The target is a FadR/GntR family transcriptional regulator from an unclassified Caballeronia, and the sequence shown may be just one domain of it.

Target sequence: MQLRYIIEPSAAALAARTSGPRAATQFRDMQARFKDALLRNDLIDAASCDLTFHQAIATYSGNDILAEISHSFEDRIGKSQRFPLANTPRLIEAFEEHEHIVAAIVGGNASAALSAMQHHLRSAAERAGVAFTIP

Starting minibinder: MLDELEQAVKNAKISEEDRQFLLKLIEIFRKPKAAAEKSGEYSPLEILQIEQQFVRVIMRMLGDAIRRAQ

Co-folded model of the target and the binder:
Amino acid sequence: MQLRYIIEPSAAALAARTSGPRAATQFRDMQARFKDALLRNDLIDAASCDLTFHQAIATYSGNDILAEISHSFEDRIGKSQRFPLANTPRLIEAFEEHEHIVAAIVGGNASAALSAMQHHLRSAAERAGVAFTIP
Amino acid sequence: MLDELEQAVKNAKISEEDRQFLLKLIEIFRKPKAAAEKSGEYSPLEILQIEQQFVRVIMRMLGDAIRRAQ
């Protein structure tokens, strides 16, 4: 989680500067798939959509090294079906947080994208009970 | 708590798409809540805390939906 907090907010800011409105269709399609997974109550697919979103941010940042590093974070998602009570609000909240990140990226607002991703990663760590150090 | 949340979503001035999405999420959460209450896998306090988290996220989404509809 600590490495993600260092890298991913900057990747979101770079995605906003580098791709911005040009990435709108791709990010909106990803969010539509995430929404559909939630509507089908498919927590495994929803968790996969969450992972795919973060990988896409690194890719659209235009920095191949950030994209390669983000793929090494590998999914921790395969067990979400075991605990649907705890995981349902976690995944819904992640979806909602992703909506704010997408709005910032599509709008070309790098500082908002950075802040929205920082908020998401802090919230995700708190939901998982993981502490991390803020640089 | 869920019945009051559902009523707030039904009565809000929001798009029908947003209304149906939020109502479906509430329906989806009722099932694991009911199962957890029967299984003893979670304490009553744990169930309450998770339900409060769920209510908070739905209320936040509802607020956003209200703003979109204005």
């Amino acid at each position: 989680m600590q490495l993600r907090y260092i890298i991913e907010p900057s990747a979101a800011a770079l995605a906003a500067r580098t791709s911005g409105p040009r990435a709108a269709t791709q990010f909106r399609d990803m969010q539509a798939r995430f929404k559909d997974a939630l509507l089908r109550n498919d927590l495994i697919d929803a968790a996969s959509c969450d992972l795919t979103f973060h990988q896409a941010i690194a890719t659209y940042s235009g920095n191949d090294i950030l994209a390669e590093i983000s793929h090494s974070f590998e999914d921790r998602i395969g067990k979400s079906q075991r605990f649907p009570l705890a995981n349902t609000p976690r995944l819904i909240e992640a979806f909602e947080e992703h909506e704010h990140i997408v709005a910032a990226i599509v709008g070309g607002n790098a500082s908002a994208a950075l802040s929205a991703m920082q908020h998401h990663l802090r919230s995700a760590a708190e939901r998982a009970g993981v502490a991390f150090t803020i640089p | 708590m869920l019945d009051e949340l559902e009523q707030a979503v039904k009565n809000a001035k929001i798009s029908e798409e947003d209304r149906q999405f939020l109502l479906k999420l509430i329906e989806i959460f009722r099932k694991p809540k009911a199962a957890a209450e029967k299984s003893g896998e979670y304490s009553p306090l744990e169930i309450l805390q998770i339900e409060q988290q769920f209510v908070r996220v739905i209320m936040r989404m509802l607020g956003d939906a209200i703003r979109r509809a204005q």

Every structure and binding effect described here was predicted by computation, and none was measured in a laboratory.

## Variant 1: Tyr42 and Arg60

The starting design served as the first baseline, the best design so far against which a variant was judged. This variant put threonine in place of the binder's Tyr42, a loop residue resting on target Leu85, and histidine in place of Arg60, which formed salt bridges with target Glu93 and Glu96.

The result was a large predicted loss, and the model could not place the binder with confidence. Histidine is shorter than arginine and mostly uncharged, so it probably served the two glutamates poorly, though losing the tyrosine ring may also have mattered.

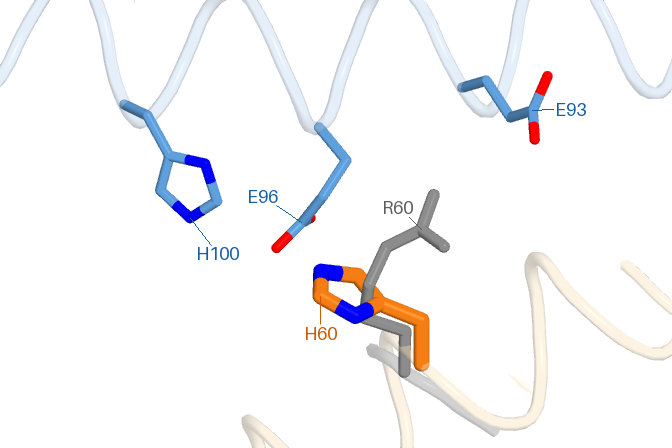
Histidine (orange) in place of the binder's Arg60 (gray), with target Glu93, Glu96 and His100 in blue. Here and below, any dashes link polar atoms that lie close in one sampled model; some don't hold up in repeat predictions, and the text doesn't count them.

## Variant 2: Gln53

Methionine went in place of Gln53, which sat in the binder's third helix, lay against target Pro89 and hydrogen-bonded to target Glu93. This made a poorer predicted binder, with no reliable bound structure. Methionine is similar in size but lacks the amide, which suggests that the hydrogen bond was useful.

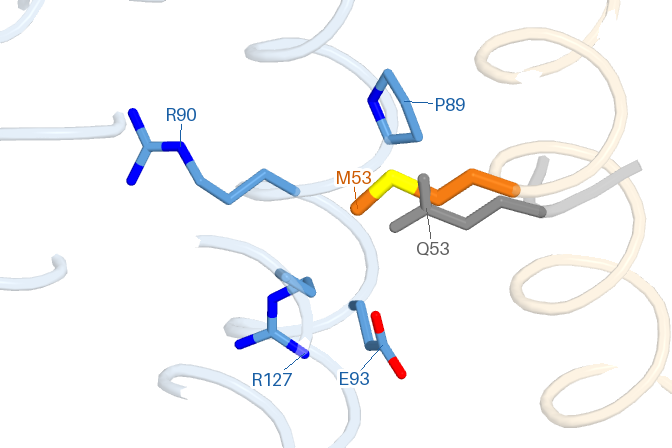
Methionine in place of binder Gln53, near target Pro89, Arg90, Glu93 and Arg127.

## Variant 3: Glu17 and Leu25

The binder's second helix took valine in place of Glu17, a salt-bridge partner of target Lys35, and tyrosine in place of Leu25, which touched target Ile92. By the model, this variant was far less likely to bind, and its position on the target was uncertain. The lost charge pair, a bulky polar ring in a greasy spot, or both could be responsible.

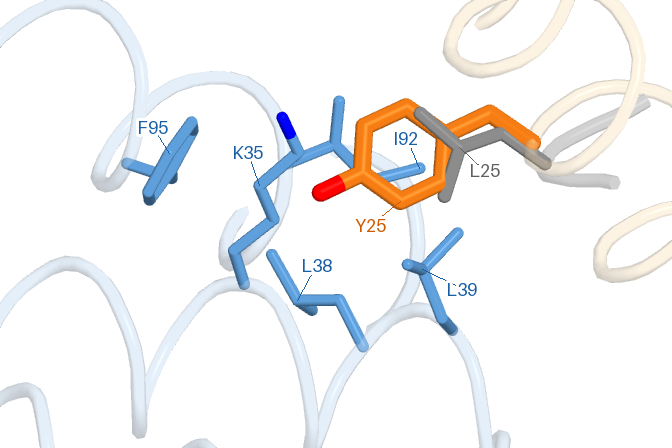
Tyrosine in place of binder Leu25, with target Leu38, Leu39, Ile92 and Phe95.

## Variant 4: Val57

Alanine was tried in place of the binder's Val57, which leaned on target Ile92 and Glu93. The modelled interface deteriorated. Alanine still reached Glu93 but not Ile92, and binder Arg60 stopped packing against target Glu96. A lone methyl group was probably too small to fill the space.

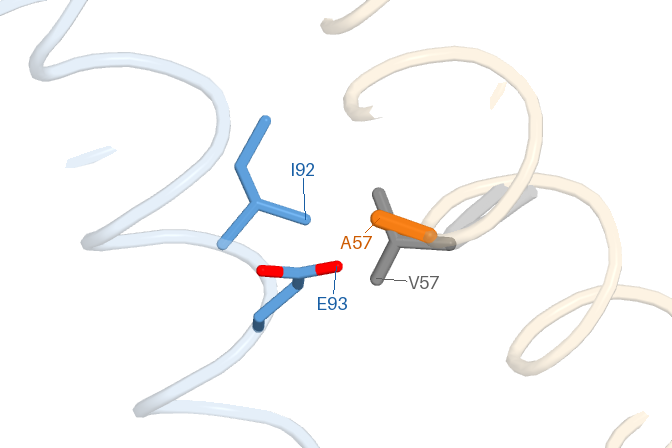
Alanine in place of binder Val57, beside target Ile92 and Glu93.

## Variant 5: Phe21

Next came glycine in place of the binder's Phe21, whose side chain lay against target Lys35, Leu39 and Phe95. The substitution was predicted to be very harmful, leaving no dependable picture of the complex. Glycine has no side chain to bury and tends to loosen helices, and either effect could have contributed.

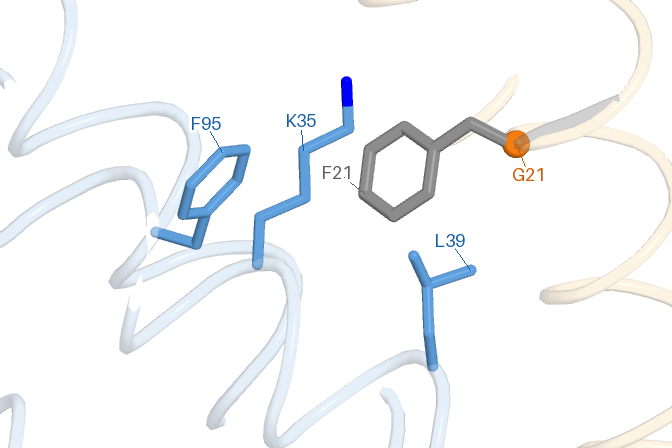
Glycine in place of binder Phe21, overlaid on the earlier design's pose, with target Lys35, Leu39 and Phe95.

## Variant 6: Phe29 and Gln53

Isoleucine went in place of both Phe29 and Gln53 of the binder. The phenylalanine had covered target Leu85, Thr88 and Pro89, while the glutamine had met target Pro89 and Glu93. A large predicted loss followed, with no convincing placement. The pair removed a broad aromatic surface and a hydrogen bond at once, so their costs cannot be separated.

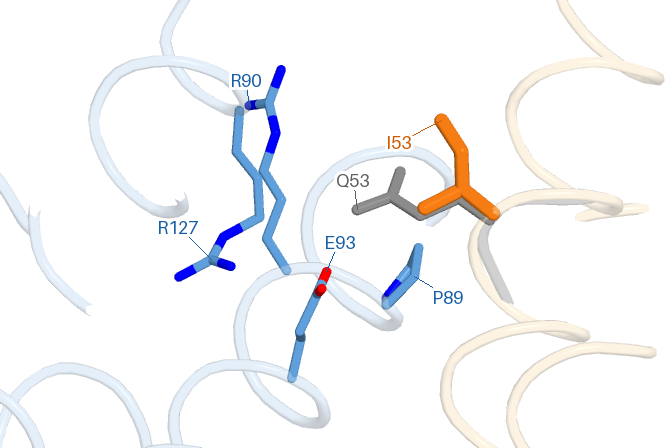
Isoleucine in place of binder Gln53, overlaid on the earlier design's pose, with target Pro89, Arg90, Glu93 and Arg127.

## Variant 7: Phe54

This variant carried leucine in place of Phe54, a third-helix binder residue touching target Pro89 and Ile92. It was less likely to bind, by the model, and its contacts could not be read reliably. Leucine is also hydrophobic, so the ring's size or flat shape probably mattered.

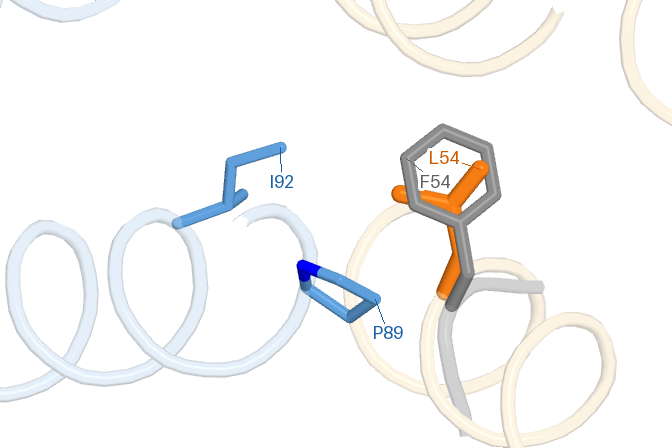
Leucine in place of binder Phe54, beside target Pro89 and Ile92.

## Variant 8: Ala36

Asparagine was put in place of the binder's Ala36, which sat against target Leu85. The modelled interface deteriorated sharply, and no trustworthy arrangement emerged. A larger, polar side chain would plausibly fit badly against a leucine.

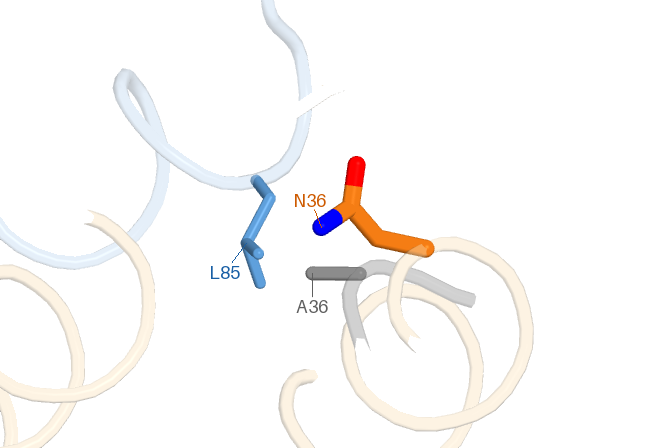
Asparagine in place of binder Ala36, next to target Leu85.

## Variant 9: Met61

The binder received histidine in place of Met61, which had contacted target Ile92, Phe95 and Glu96. It became a much poorer predicted binder, which the model could not seat with any certainty. A rigid, polar ring probably could not follow this largely hydrophobic surface as flexible methionine did.

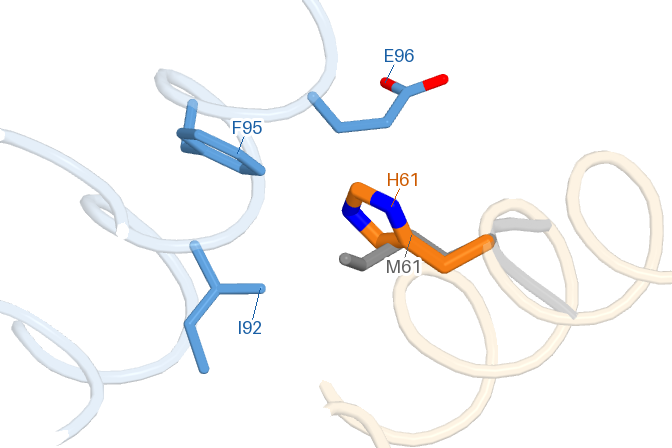
Histidine in place of binder Met61, overlaid on the earlier design's pose, with target Ile92, Phe95 and Glu96.

## Variant 10: Leu25 and Glu41

Isoleucine in place of the binder's Leu25 was combined with serine in place of its Glu41. The leucine had rested on target Ile92, and the glutamate, in a loop, had only grazed target Phe83. Together they were predicted to be very harmful, and the binding geometry was left unclear. Isoleucine branches closer to the backbone and may have fitted less well, but an effect of the serine cannot be excluded.

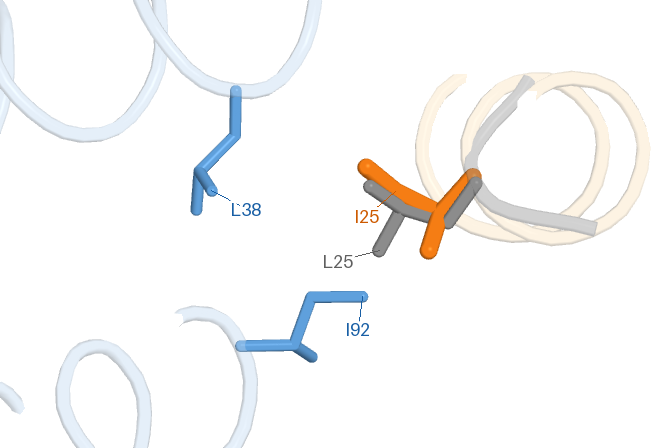
Isoleucine in place of binder Leu25, with target Leu38 and Ile92.

## Variant 11: Phe21 again

Leucine was tried in place of the binder's Phe21, the ring against target Lys35, Leu39 and Phe95. The predicted loss was large, with no reliable complex to inspect. Leucine suits helices well, so this result and the glycine one together point to a need for the large aromatic side chain itself.

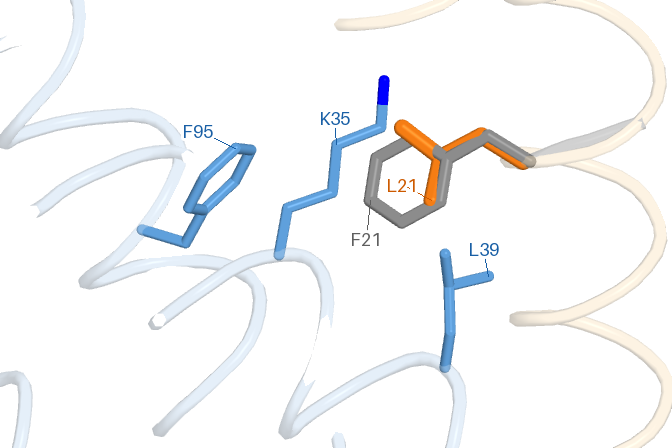
Leucine in place of binder Phe21, overlaid on the earlier design's pose, with target Lys35, Leu39 and Phe95.

## Variant 12: Pro32

With the starting design still the baseline, histidine went in place of Pro32, which sat in the binder's second helix against target Pro84 and Leu85. The modelled interface improved greatly, and this variant became the baseline.

Histidine kept both contacts, reached target Thr88 as binder Phe29 lost touch with it, and added a hydrogen bond to target Asn41. Its ring can pack and hydrogen-bond at once, which probably suits this partly polar patch. Removing a proline may also have steadied the helix.

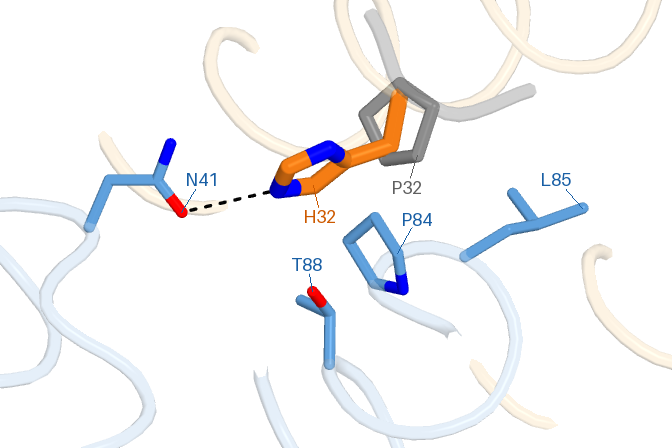
Histidine in place of binder Pro32, with target Asn41, Pro84, Leu85 and Thr88.

## Variant 13: His32 and Leu45

Isoleucine went in place of the binder's His32, the partner of target Asn41, and phenylalanine in place of its Leu45, which had no consistent target contact. This was a much poorer predicted binder than the baseline, so His32 stayed.

Isoleucine still touched target Pro84, Leu85 and Thr88, and binder Ile47 now met Leu85, but the hydrogen bond was gone. That loss is a likely cause, although Phe45, which made no regular contact either, could have acted indirectly.

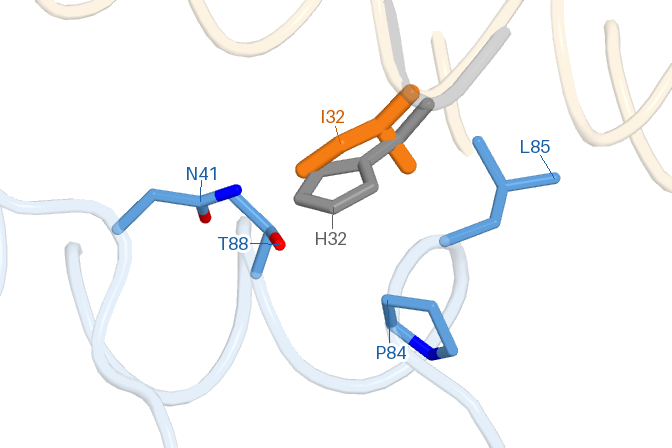
Isoleucine in place of binder His32, with target Asn41, Pro84, Leu85 and Thr88.

## Variant 14: Gln53 and Val57

The binder's third helix took tryptophan in place of Gln53 and isoleucine in place of Val57. Both old residues had touched target Glu93, the glutamine also hydrogen-bonding to it, and they had rested on target Pro89 and Ile92 respectively. The pair gave a predicted gain and joined His32 in the baseline.

Tryptophan preserved the hydrogen bond and the Pro89 contact while extending to target Arg90 and Arg127. Isoleucine kept Glu93 and traded Ile92 for Pro89. Elsewhere, binder Ile50 lost target Pro89, and binder Met61 lost target Phe95. Unlike the methionine and isoleucine tried at position 53, tryptophan offers a hydrogen-bond donor along with its broad surface. That may explain the gain, but neither substitution was tested alone.

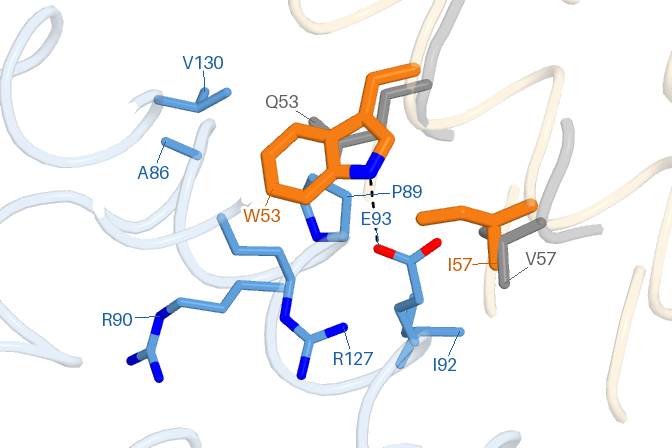
Tryptophan in place of binder Gln53 and isoleucine in place of Val57, with target Pro89, Arg90, Ile92, Glu93 and Arg127.

## Variant 15: Gln49

Arginine was put in place of the binder's Gln49, which had no persistent contact with the target. The substitution was predicted to be essentially neutral and was not kept. Binder Ile47 picked up target Leu85, but the arginine found no lasting partner, probably the reason so little changed.

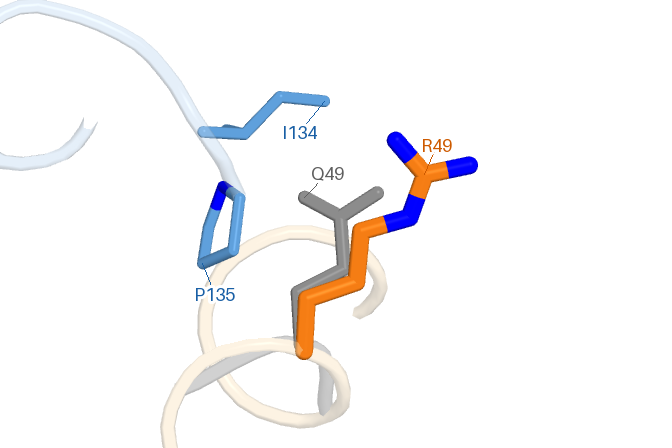
Arginine in place of binder Gln49, with target Ile134 and Pro135.

## Variant 16: Ala35

Lysine went in place of the binder's Ala35, a second-helix residue with no regular target contact. By the model, this variant was more likely to bind, and it became the baseline. The lysine did not engage the target consistently either, so the contacts do not explain the gain.

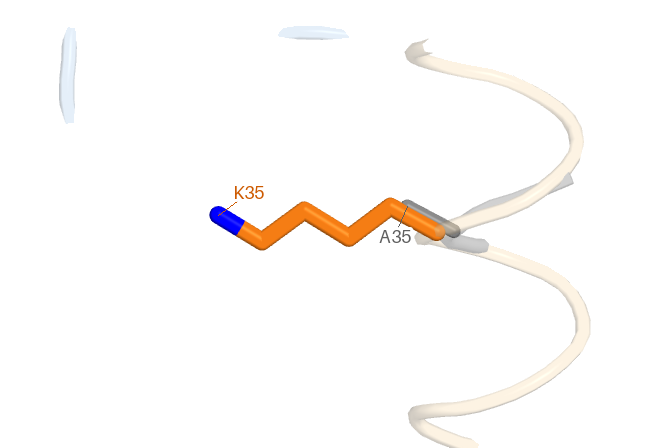
Lysine in place of binder Ala35, with no target residue close enough to be drawn.

## Variant 17: Asp64

Asparagine was tried in place of the binder's Asp64, whose negative charge lay close to that of target Glu96. The outcome was a predicted loss, and aspartate stayed. Asparagine only brushed Glu96. Removing a like-charge pairing would ordinarily be expected to help, and the contacts offer no clear reason why it did not.

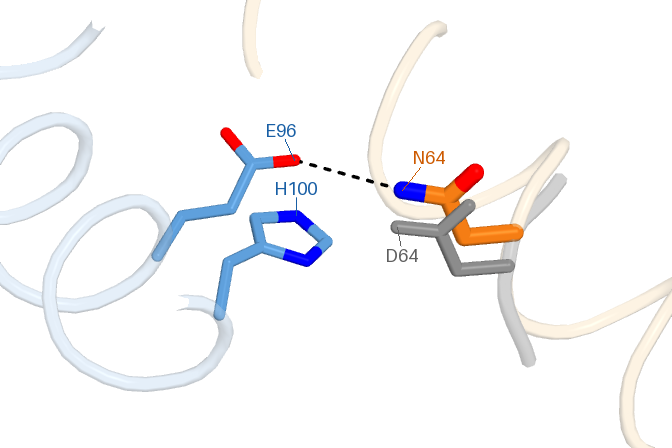
Asparagine in place of binder Asp64, near target Glu96 and His100.

## Variant 18: His32 and Ile57

This variant had asparagine in place of the binder's His32, which had hydrogen-bonded to target Asn41 and lain against target Pro84 and Leu85. It also had valine in place of binder Ile57, which had touched target Pro89 and Glu93. The modelled interface deteriorated greatly, and neither substitution was kept.

Asparagine hydrogen-bonded to target Asn41 and Thr88 but gave up the packing, while valine exchanged target Pro89 for Ile92. Other contacts shifted too: binder Phe29 moved from target Pro89 to Thr88, binder Tyr42 gained a hydrogen bond to the backbone of target Leu85, and binder Ile50 regained Pro89. Binder Glu41 and Arg60 stopped packing against target Phe83 and Glu96, respectively. Hydrogen bonds alone may not suffice at position 32, though the valine could share the blame.

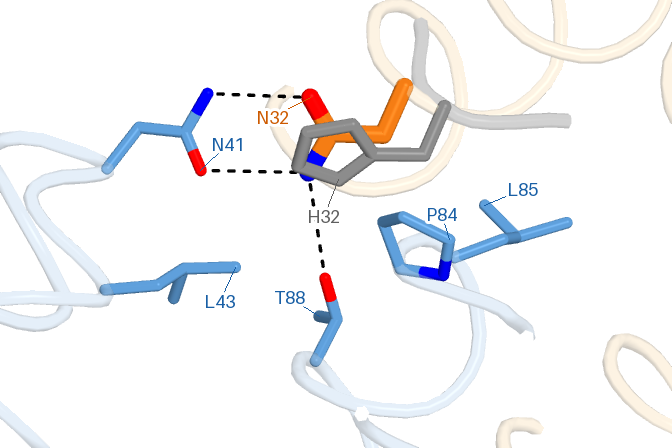
Asparagine in place of binder His32, with target Asn41, Pro84, Leu85 and Thr88.

## What this target wants from a binder

The best design was variant 16, a far better predicted binder than the start, with a confidently modelled interface. It carried histidine in place of Pro32, lysine in place of Ala35, tryptophan in place of Gln53 and isoleucine in place of Val57.

Final sequence: MLDELEQAVKNAKISEEDRQFLLKLIEIFRKHKAKAEKSGEYSPLEILQIEQWFVRIIMRMLGDAIRRAQ

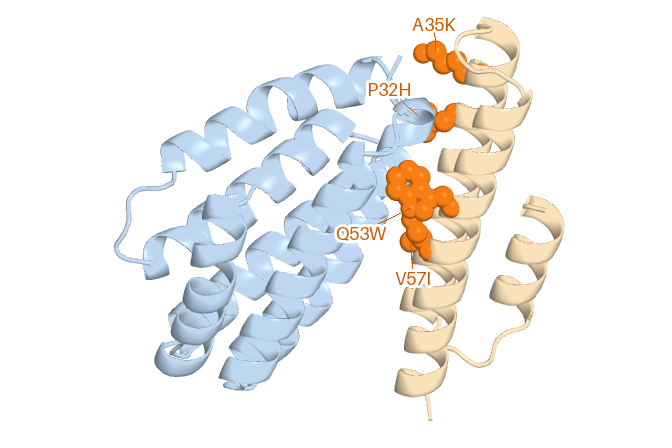
The whole final complex, with the target in pale blue, the binder in pale orange and the side chains that differ from the start as orange spheres.

The predictions favored a hydrophobic face on the binder's second and third helices, covering target Leu39, Leu85, Pro89, Ile92 and Phe95. Single substitutions supported aromatic rings at binder positions 21 and 54, a small residue at 36, something larger than alanine at 57 and flexible methionine at 61. Binder Leu25 and Phe29 belonged to the same face, but were only changed alongside other residues.

At two binder positions, the predictions favored side chains that both pack and hydrogen-bond: histidine at 32, facing target Asn41, and tryptophan at 53, facing target Glu93 and introduced together with Ile57. The best design also retained salt bridges from binder Glu17 to target Lys35 and from binder Arg60 to target Glu93 and Glu96. The binder's own Lys35 and Asp64 were preferred for reasons the contacts did not reveal.

By the model, the changes to avoid were shrinking the aromatic anchors, putting polar side chains at binder positions 36 or 61, and giving up either the packing or the hydrogen bond at positions 32 and 53.